# Editing a nanobody against a DUF2945 protein

The binder covers a patch of strands and adjoining loops on a DUF2945 domain-containing protein from Actinomadura bangladeshensis, a surface that mixes hydrophobic side chains, charges and exposed backbone. All structures and effects on binding here are computed estimates, and none has been measured.

Target sequence: MEQFSVGDHVRWNSEAGYVEGVIIKKHTKDVEYKGHMRRCSKDDPQYEIQSDKTDHVAMHKGKALTKL

Starting nanobody sequence: QVQLQESGGGLVQPGGSLRLSCAASGSTSSNYIMGWYRQTPGNQRELVATITSGGKINYADSLKGRFTISRENAENTVYLQMNSLKPEDTAIYYCKYIMLDEYGPALSYWGQGTQVTVSS

Predicted complex (target, then binder):
């Protein structure tokens, strides 16, 4: 499983097509995010990504991301 | 609140160089990402380069080798050295500051932008 770091520039697929952003937080433990528990571990982290275009912050597992 | 002051834009001939500066002031943090983005009319804003407070640097692949981001360690100032400028580099260049927080939301701030024009 590819892992990423805070500061990495990444791309993912959204309903509107590919979007890009910068990783601002890496979660390696379970976390509540927007009212839902997200399962996270050191081997399978989830990432918060600040969109390049908007104020939106997304949360995705590493397999959804491509490092740019 | 963080305020960003950009400078260094202007008109330059192809092949020329410019150095952009962005100074962050106000309620800054020791844990941040600063960077440069650019936007041409009719297009979405695109990343140019970022640098973290820890010194990690990323560049857009197409600009690597011509543009260099750097920072002043003690002054919350970042620079973008732009060499071998081409007409397609014409854009408004924006500074961005992302204040990182391990436990709370990150806050982001944009500068007003500085125009870079490369014309023959």
């Amino acid at each position: 499983m590819e892992q990423f770091s805070v500061g990495d520039h990444v791309r993912w697929n959204s309903e509107a097509g590919y979007v890009e952003g910068v990783i601002i937080k890496k979660h390696t433990k379970d976390v509540e995010y927007k009212g839902h528990m997200r399962r996270c571990s050191k081997d399978d982290p989830q990432y918060e990504i600040q969109s390049d275009k908007t104020d939106h912050v997304a949360m995705h597992k590493g397999k959804a991301l491509t490092k740019l | 609140q963080v305020q960003l002051q950009e400078s260094g834009g202007g008109l330059v001939q192809p092949g020329g160089s410019l150095r952009l500066s962005c100074a962050a002031s106000g309620s800054t943090s020791s844990n941040y990402i600063m960077g440069w983005y650019r936007q041409t009319p009719g297009n979405q804003r695109e990343l140019v380069a970022t640098i973290t407070s820890g010194g990690k640097i990323n560049y857009a692949d197409s600009l690597k080798g011509r543009f260099t981001i750097s920072r002043e360690n003690a002054e919350n100032t970042v620079y973008l050295q732009m060499n071998s400028l081409k007409p397609e580099d014409t854009a408004i260049y924006y500074c961005k500051y992302i204040m990182l927080d391990e436990y709370g939301p990150a806050l982001s701030y944009w500068g007003q932008g500085t125009q870079v024009t490369v014309s023959s």

Numbering runs sequentially along each chain, without an antibody scheme. Initially, the binder's framework rests on target His9, Asp52 and Lys53. Among its binding loops, CDR2 meets target Gly7 and Asp8, and CDR3 meets target Ile24 and Lys25. Every edit is to the binder, and each variant is built on and compared with the template, the best design so far.

## Variant 1

Is the variant with p.Ile33Ser and p.Lys56Trp predicted to bind worse?

Result: Yes, far worse. No reliable pose emerges. In the template, CDR1's Ile33 grazes target Val6, Gly7 and Val22 to Ile24, while CDR2's Lys56 forms a salt bridge with target Asp8. Losing either the hydrophobic bulk or the charge could matter.

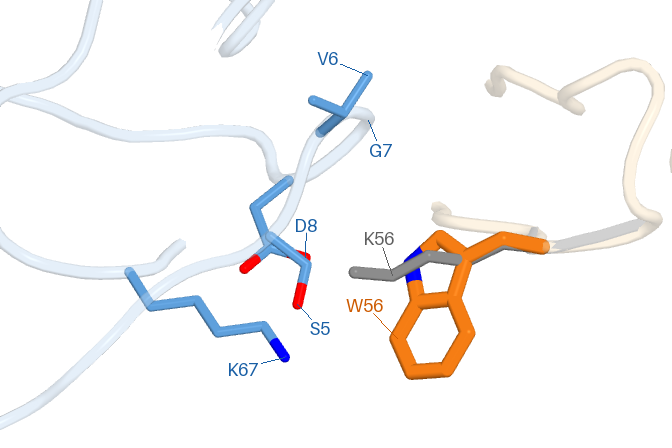
Edit p.Lys56Trp, laid onto the template's pose near target Asp8 and Lys67, with the old side chain gray, the new orange and target residues blue. Here and below, any dashes link polar atoms that lie close in one sampled model; the text goes by what most predictions agree on, which may be fewer bonds.

## Variant 2

Does predicted binding rise after p.Ile33Asn and p.Gly104Asp?

Result: No, it falls steeply. The model cannot place this variant confidently. Asparagine brings a polar group to a largely hydrophobic spot, and aspartate may disturb CDR3 where Gly104 makes a backbone hydrogen bond to target Lys25.

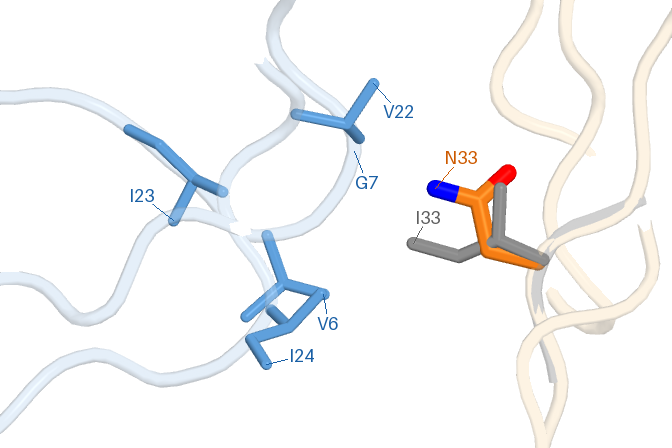
Edit p.Ile33Asn, laid onto the template's pose near target Val6, Val22 and Ile24.

## Variant 3

Does modelled binding survive p.Ile33Val and p.Thr52Ile intact?

Result: No, it weakens. Valine shortens the side chain at 33, and isoleucine removes a hydroxyl from CDR2 where Thr52 skims target Val6 and Gly7. With the pose uncertain, contacts cannot explain the loss.

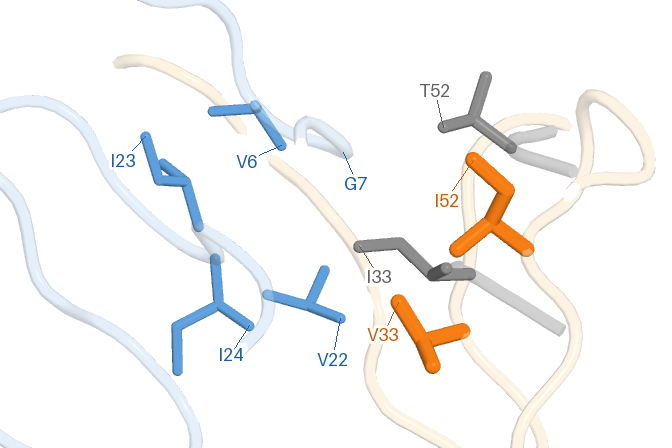
Edits p.Ile33Val and p.Thr52Ile near target Val6, Gly7 and Val22.

## Variant 4

Good or bad for predicted binding: p.Ala106Val with p.Ser108Asn?

Result: Good, and this becomes the template. In CDR3, Ala106 only brushes target Ile24, whereas Val106 packs against target Ile24 and Lys25. Asn108 turns serine's faint contact with target Gln50 into packing and a hydrogen bond. The longer reach of both side chains plausibly outweighs binder Asp101 losing its backbone bond to target Lys25.

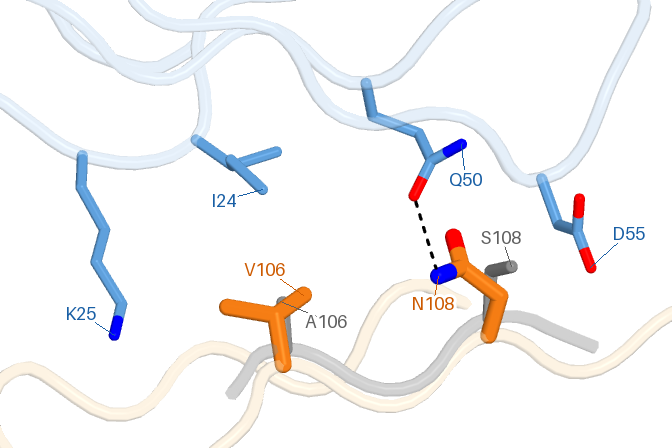
Edits p.Ala106Val and p.Ser108Asn with target Ile24, Lys25, Gln50 and Asp55.

## Variant 5

In your view, do p.Asn58Tyr and p.Gly104Phe make the binder stick better in the model?

Result: Yes, far better, and both carry forward. CDR2's position 58 trades a hydrogen bond to the target Gly7 backbone for aromatic packing on target His9 and Leu68. Phe104 keeps the backbone bond to target Lys25.

Nearby, binder Thr50 now packs on target His9. Binder Lys56 bonds to the target Val6 backbone, rests on target Gly7 and no longer sits close to the like charge of target Lys67. CDR2 seems better seated, though this variant cannot apportion credit between the edits.

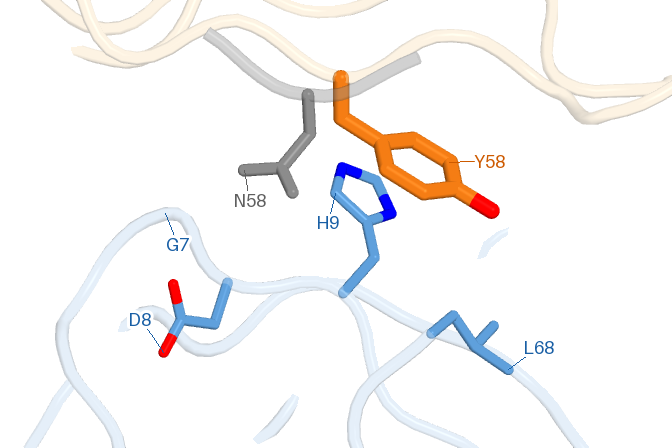
Edit p.Asn58Tyr with target Gly7, His9 and Leu68.

## Variant 6

Are p.Ile33Gly and p.Tyr58Phe expected to improve binding?

Result: No, they make it far worse. There is no dependable pose. Phenylalanine keeps the ring that meets target His9 and Leu68, while glycine removes a whole side chain, so this does not show that the tyrosine hydroxyl is needed.

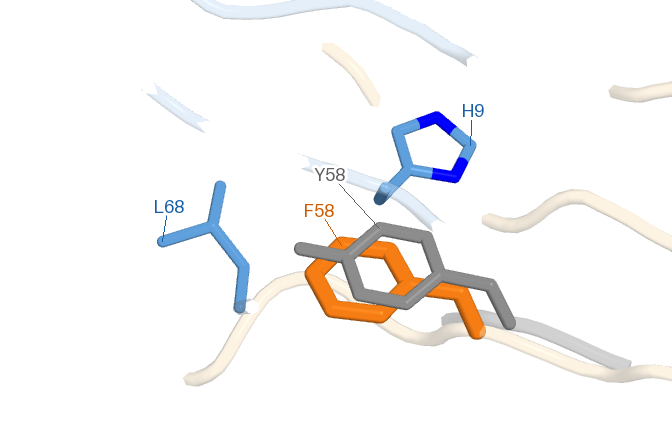
Edit p.Tyr58Phe with target His9 and Leu68.

## Variant 7

Is the variant with p.Ile33Leu and p.Tyr58Asn predicted to bind worse?

Result: Yes, much worse. Its placement is uncertain. Leucine preserves isoleucine's size but shifts the branch point, and asparagine removes the ring lying on target His9 and Leu68. Either could be responsible.

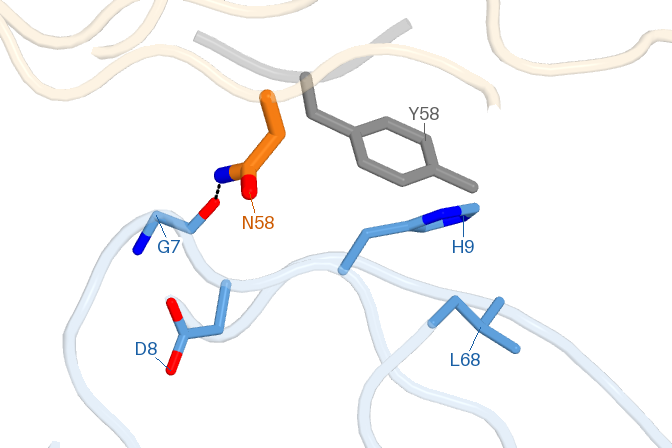
Edit p.Tyr58Asn with target Gly7, His9 and Leu68.

## Variant 8

Does computed binding rise after p.Tyr58Asn and p.Asp101Ser?

Result: No, it falls sharply. Asn58 regains the bond to the target Gly7 backbone but gives up the ring packing. Binder Thr50 leaves target His9, and binder Lys56 loses its bond to target Val6. In CDR3, Ser101 gains a backbone bond to target Lys25 as Phe104 loses one, so the net loss appears to lie in CDR2.

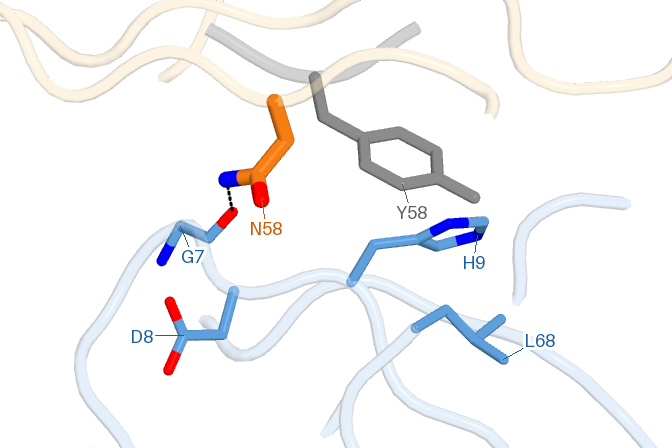
Edit p.Tyr58Asn with target Gly7, Asp8, His9 and Leu68.

## Variant 9

Does predicted binding survive p.Tyr58Asp and p.Glu102Ser intact?

Result: No, it weakens greatly. No convincing pose is found. CDR3's Glu102 only grazes target Lys25 in the template. Aspartate at 58 replaces the ring with a negative charge, probably a poor match for target Leu68 and nearby Asp8.

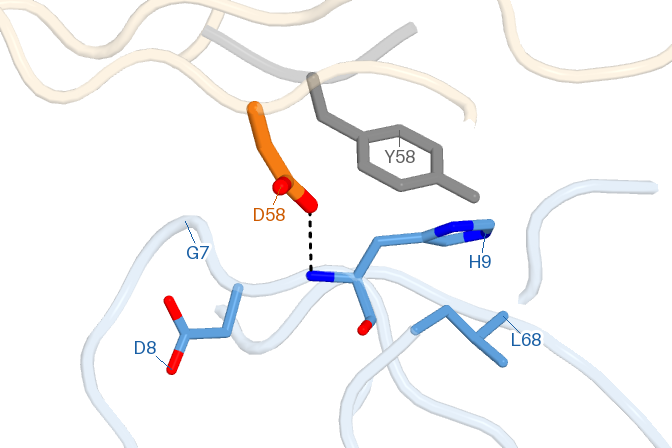
Edit p.Tyr58Asp with target Asp8, His9 and Leu68.

## Variant 10

Good or bad for modelled binding: p.Leu100Asn with p.Pro105Thr?

Result: Very bad. CDR3's Leu100 packs on target Val6 and Ile24, whereas polar Asn100 merely skims target Ile24 and Lys25. Thr105 loses proline's light touch on target Lys25, and framework Gln44 leaves target Lys53. Lost hydrophobic packing and a looser loop are both plausible causes.

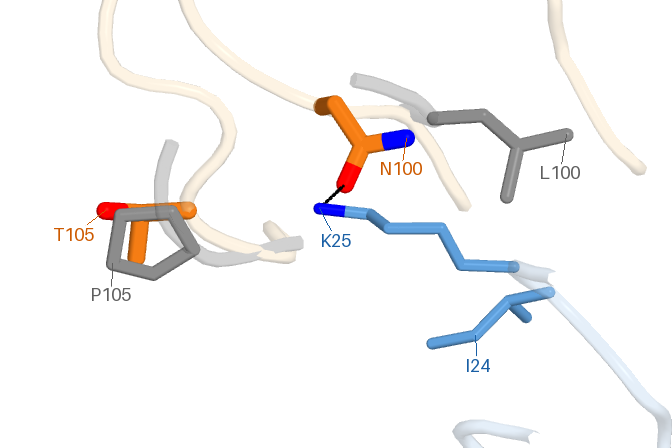
Edits p.Leu100Asn and p.Pro105Thr near target Ile24 and Lys25, with the old binder laid onto the new pose.

## Variant 11

Would you expect p.Ile33Leu and p.Leu100Phe to make the binder stick better?

Result: No, predicted binding is far worse. The model settles on no trustworthy pose. Both positions face target Val6 and Ile24 in the template and both stay hydrophobic, which suggests that shape matters here too.

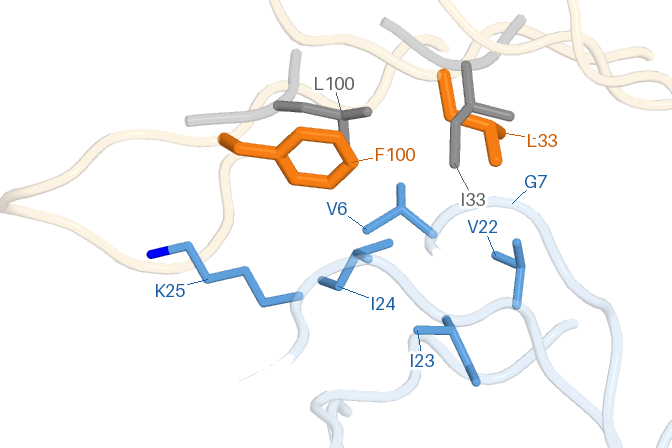
Edits p.Ile33Leu and p.Leu100Phe near target Val6, Val22 and Ile24.

## Variant 12

Do p.Asn31Asp and p.Tyr58Asn improve predicted binding?

Result: No, they make it much worse. CDR1's position 31 has no lasting target contact before or after, so this comes close to testing position 58 alone. Asn58 again swaps ring packing for the target Gly7 bond. Binder Thr50 loses target His9, and binder Lys56 loses target Val6 and Gly7 while nearing target Lys67. New packing by binder Lys56 on target Asp8 and binder Ile98 on target Ile24 does not compensate. Tyr58 probably helps seat its neighbours.

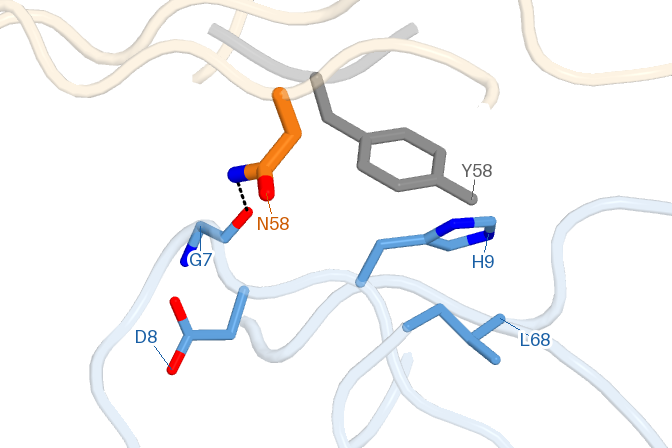
Edit p.Tyr58Asn beside target Gly7, His9 and Leu68.

## Variant 13

Is the variant with p.Thr52Ser and p.Ile98Tyr expected to bind worse?

Result: Yes, far worse. Ser52 loses threonine's slight contact with target Gly7. In CDR3, Tyr98 packs on target Ile24 and Gln50, which isoleucine only brushes. However, binder Lys56 and Asn108 lose their hydrogen bonds to target Val6 and Gln50, respectively. The rigid ring may crowd its neighbours.

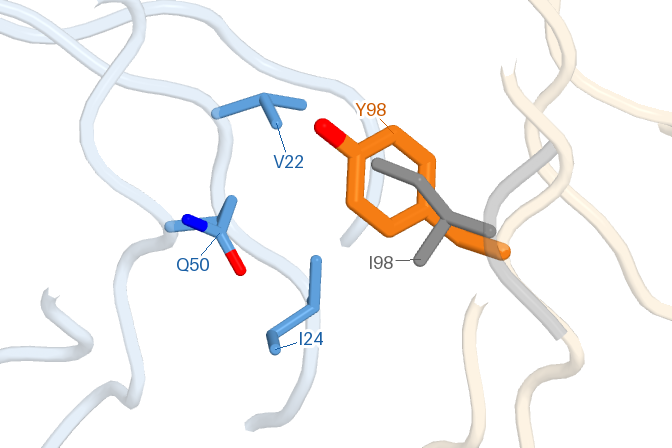
Edit p.Ile98Tyr with target Val22, Ile24 and Gln50.

## Variant 14

Does predicted binding rise after p.Ser53Gly and p.Ile98Met?

Result: Yes, it rises, and this becomes the template. Met98 turns isoleucine's glancing contacts with target Val22 and Gln50 into packing, and binder Asp101 recovers its backbone bond to target Lys25. Flexible, unbranched methionine may fill the space without crowding it. CDR2's position 53 makes no steady contact either way, though glycine could help indirectly.

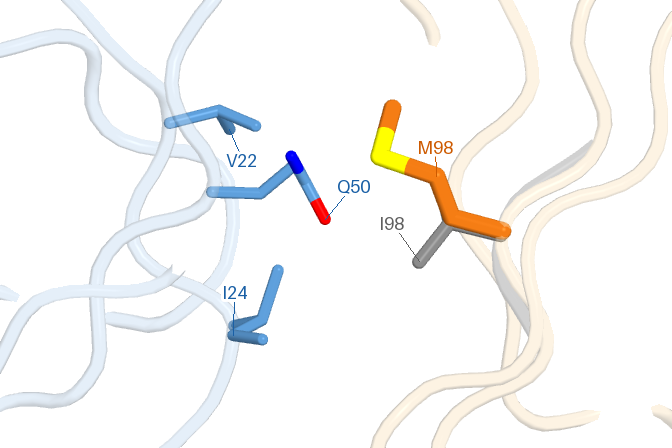
Edit p.Ile98Met with target Val22, Ile24 and Gln50.

## Variant 15

Does computed binding survive p.Thr52Leu and p.Tyr103Lys intact?

Result: No, it weakens. Leu52 presses on target Gly7, which threonine only skims, but binder Lys56 loses its hold on target Val6 and Gly7, perhaps displaced. CDR3's position 103 still grazes target Lys25, now with a like charge, and binder Asp101 loses its backbone bond there.

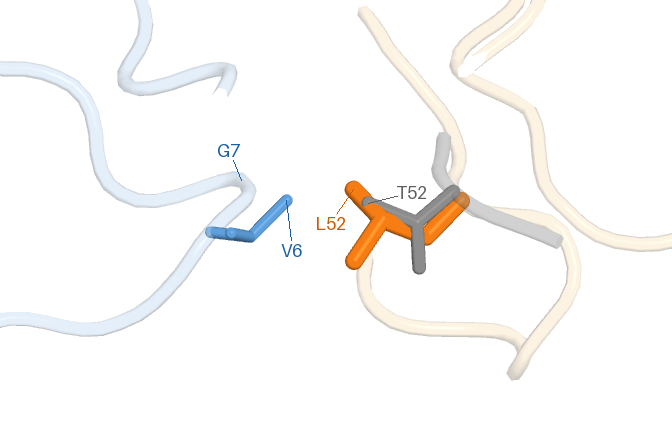
Edit p.Thr52Leu with target Val6 and Gly7.

## Variant 16

Good or bad for predicted binding: p.Ile33Val with p.Asn108Arg?

Result: Bad. Arg108 keeps the hydrogen bond to target Gln50, packs on target Gln50 and Asp55, and bonds to the latter's backbone. Yet shorter Val33 loses the packing Ile33 now makes on target Val22, and framework Gln44 leaves target Lys53. Those losses may outweigh arginine's gains.

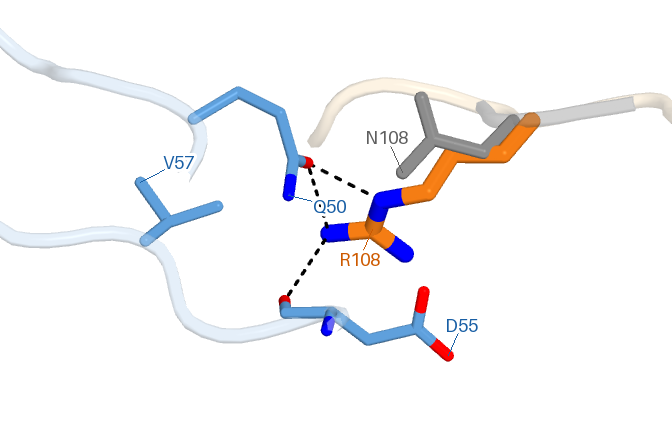
Edit p.Asn108Arg with target Gln50, Asp55 and Val57.

## Variant 17

In your view, do p.Thr50Val and p.Glu102Tyr make the binder stick better in the model?

Result: No, far worse. Valine resembles threonine in size but lacks its hydroxyl, and the packing on target His9 disappears. Tyr102 gains a backbone bond to target Lys25, which glutamate only grazes, but removes a negative charge near that lysine. Either edit could contribute.

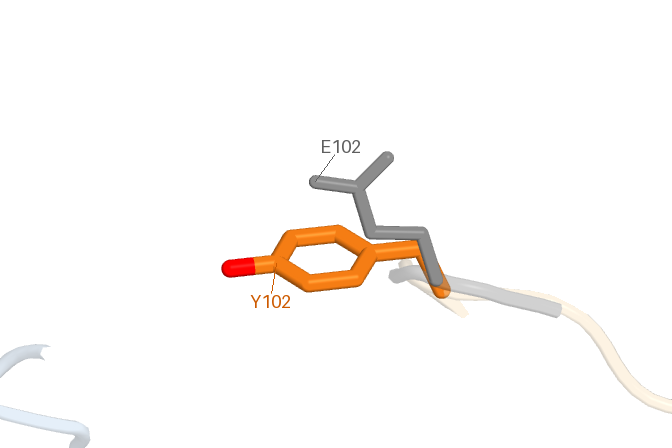
Edit p.Glu102Tyr, with no target residue close enough to be drawn.

## Variant 18

Are p.Thr50Asn and p.Leu100Val expected to improve binding?

Result: No, they make it far worse. Asn50 only brushes target His9 and Val22, giving up threonine's packing on the histidine. Val100 keeps contact with target Ile24 and adds target Val6. Elsewhere, binder Ile33 leaves target Val22, binder Lys56 loses its bond to target Val6, and binder Met98 leaves target Gln50, suggesting a wider loosening.

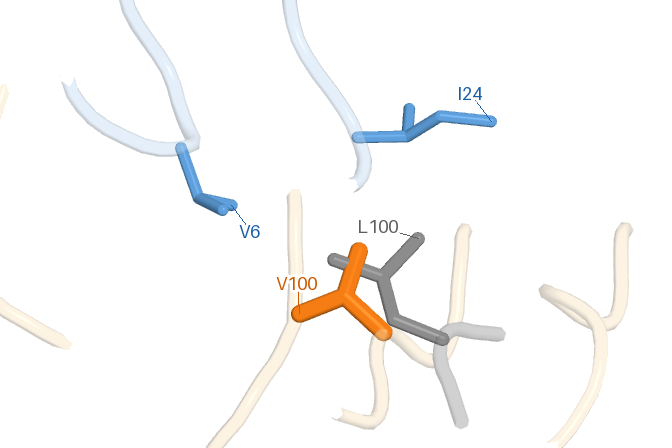
Edit p.Leu100Val with target Val6 and Ile24.

## The best design

Variant 14 is the best overall, with a confidently modelled interface and far better predicted binding than the start. It carries p.Ser53Gly, p.Asn58Tyr, p.Ile98Met, p.Gly104Phe, p.Ala106Val and p.Ser108Asn.

Final sequence: QVQLQESGGGLVQPGGSLRLSCAASGSTSSNYIMGWYRQTPGNQRELVATITGGGKIYYADSLKGRFTISRENAENTVYLQMNSLKPEDTAIYYCKYMMLDEYFPVLNYWGQGTQVTVSS

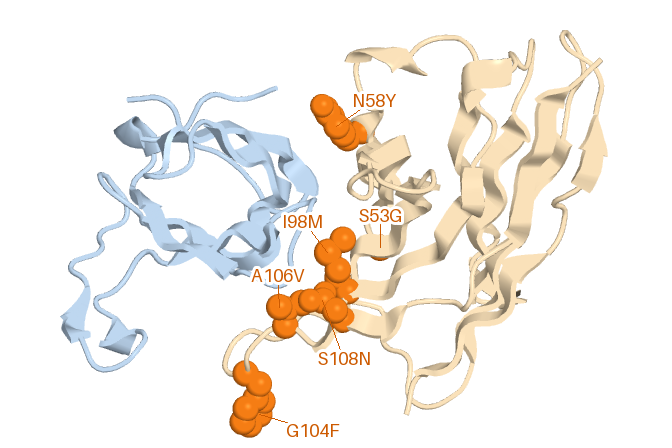
The whole final complex, with the target pale blue, the binder pale orange and side chains that differ from the start as orange spheres.

## What this target wants

Around target His9 and Leu68, the predictions favor tyrosine at binder position 58, supported by Thr50. Binder Lys56 supplies a salt bridge to target Asp8 and a hydrogen bond to the target Val6 backbone.

Over target Val22 and Ile24, they favor closely fitting hydrophobic side chains: binder Ile33, Met98, Leu100 and Val106. Binder Asn108 offers an amide to target Gln50, while binder Asp101 and Phe104 hold target Lys25 through their backbones. Framework Tyr37, Gln44 and Leu47 complete the interface on target His9, Asp52 and Lys53.

The predictions most clearly argue against returning binder position 58 to asparagine. Every variant that alters binder Ile33, Thr50, Thr52 or Leu100 also fares worse, as does the one with tyrosine at 98, although edits always come in pairs and individual blame is uncertain. Avoid gaining a contact at the expense of those around it.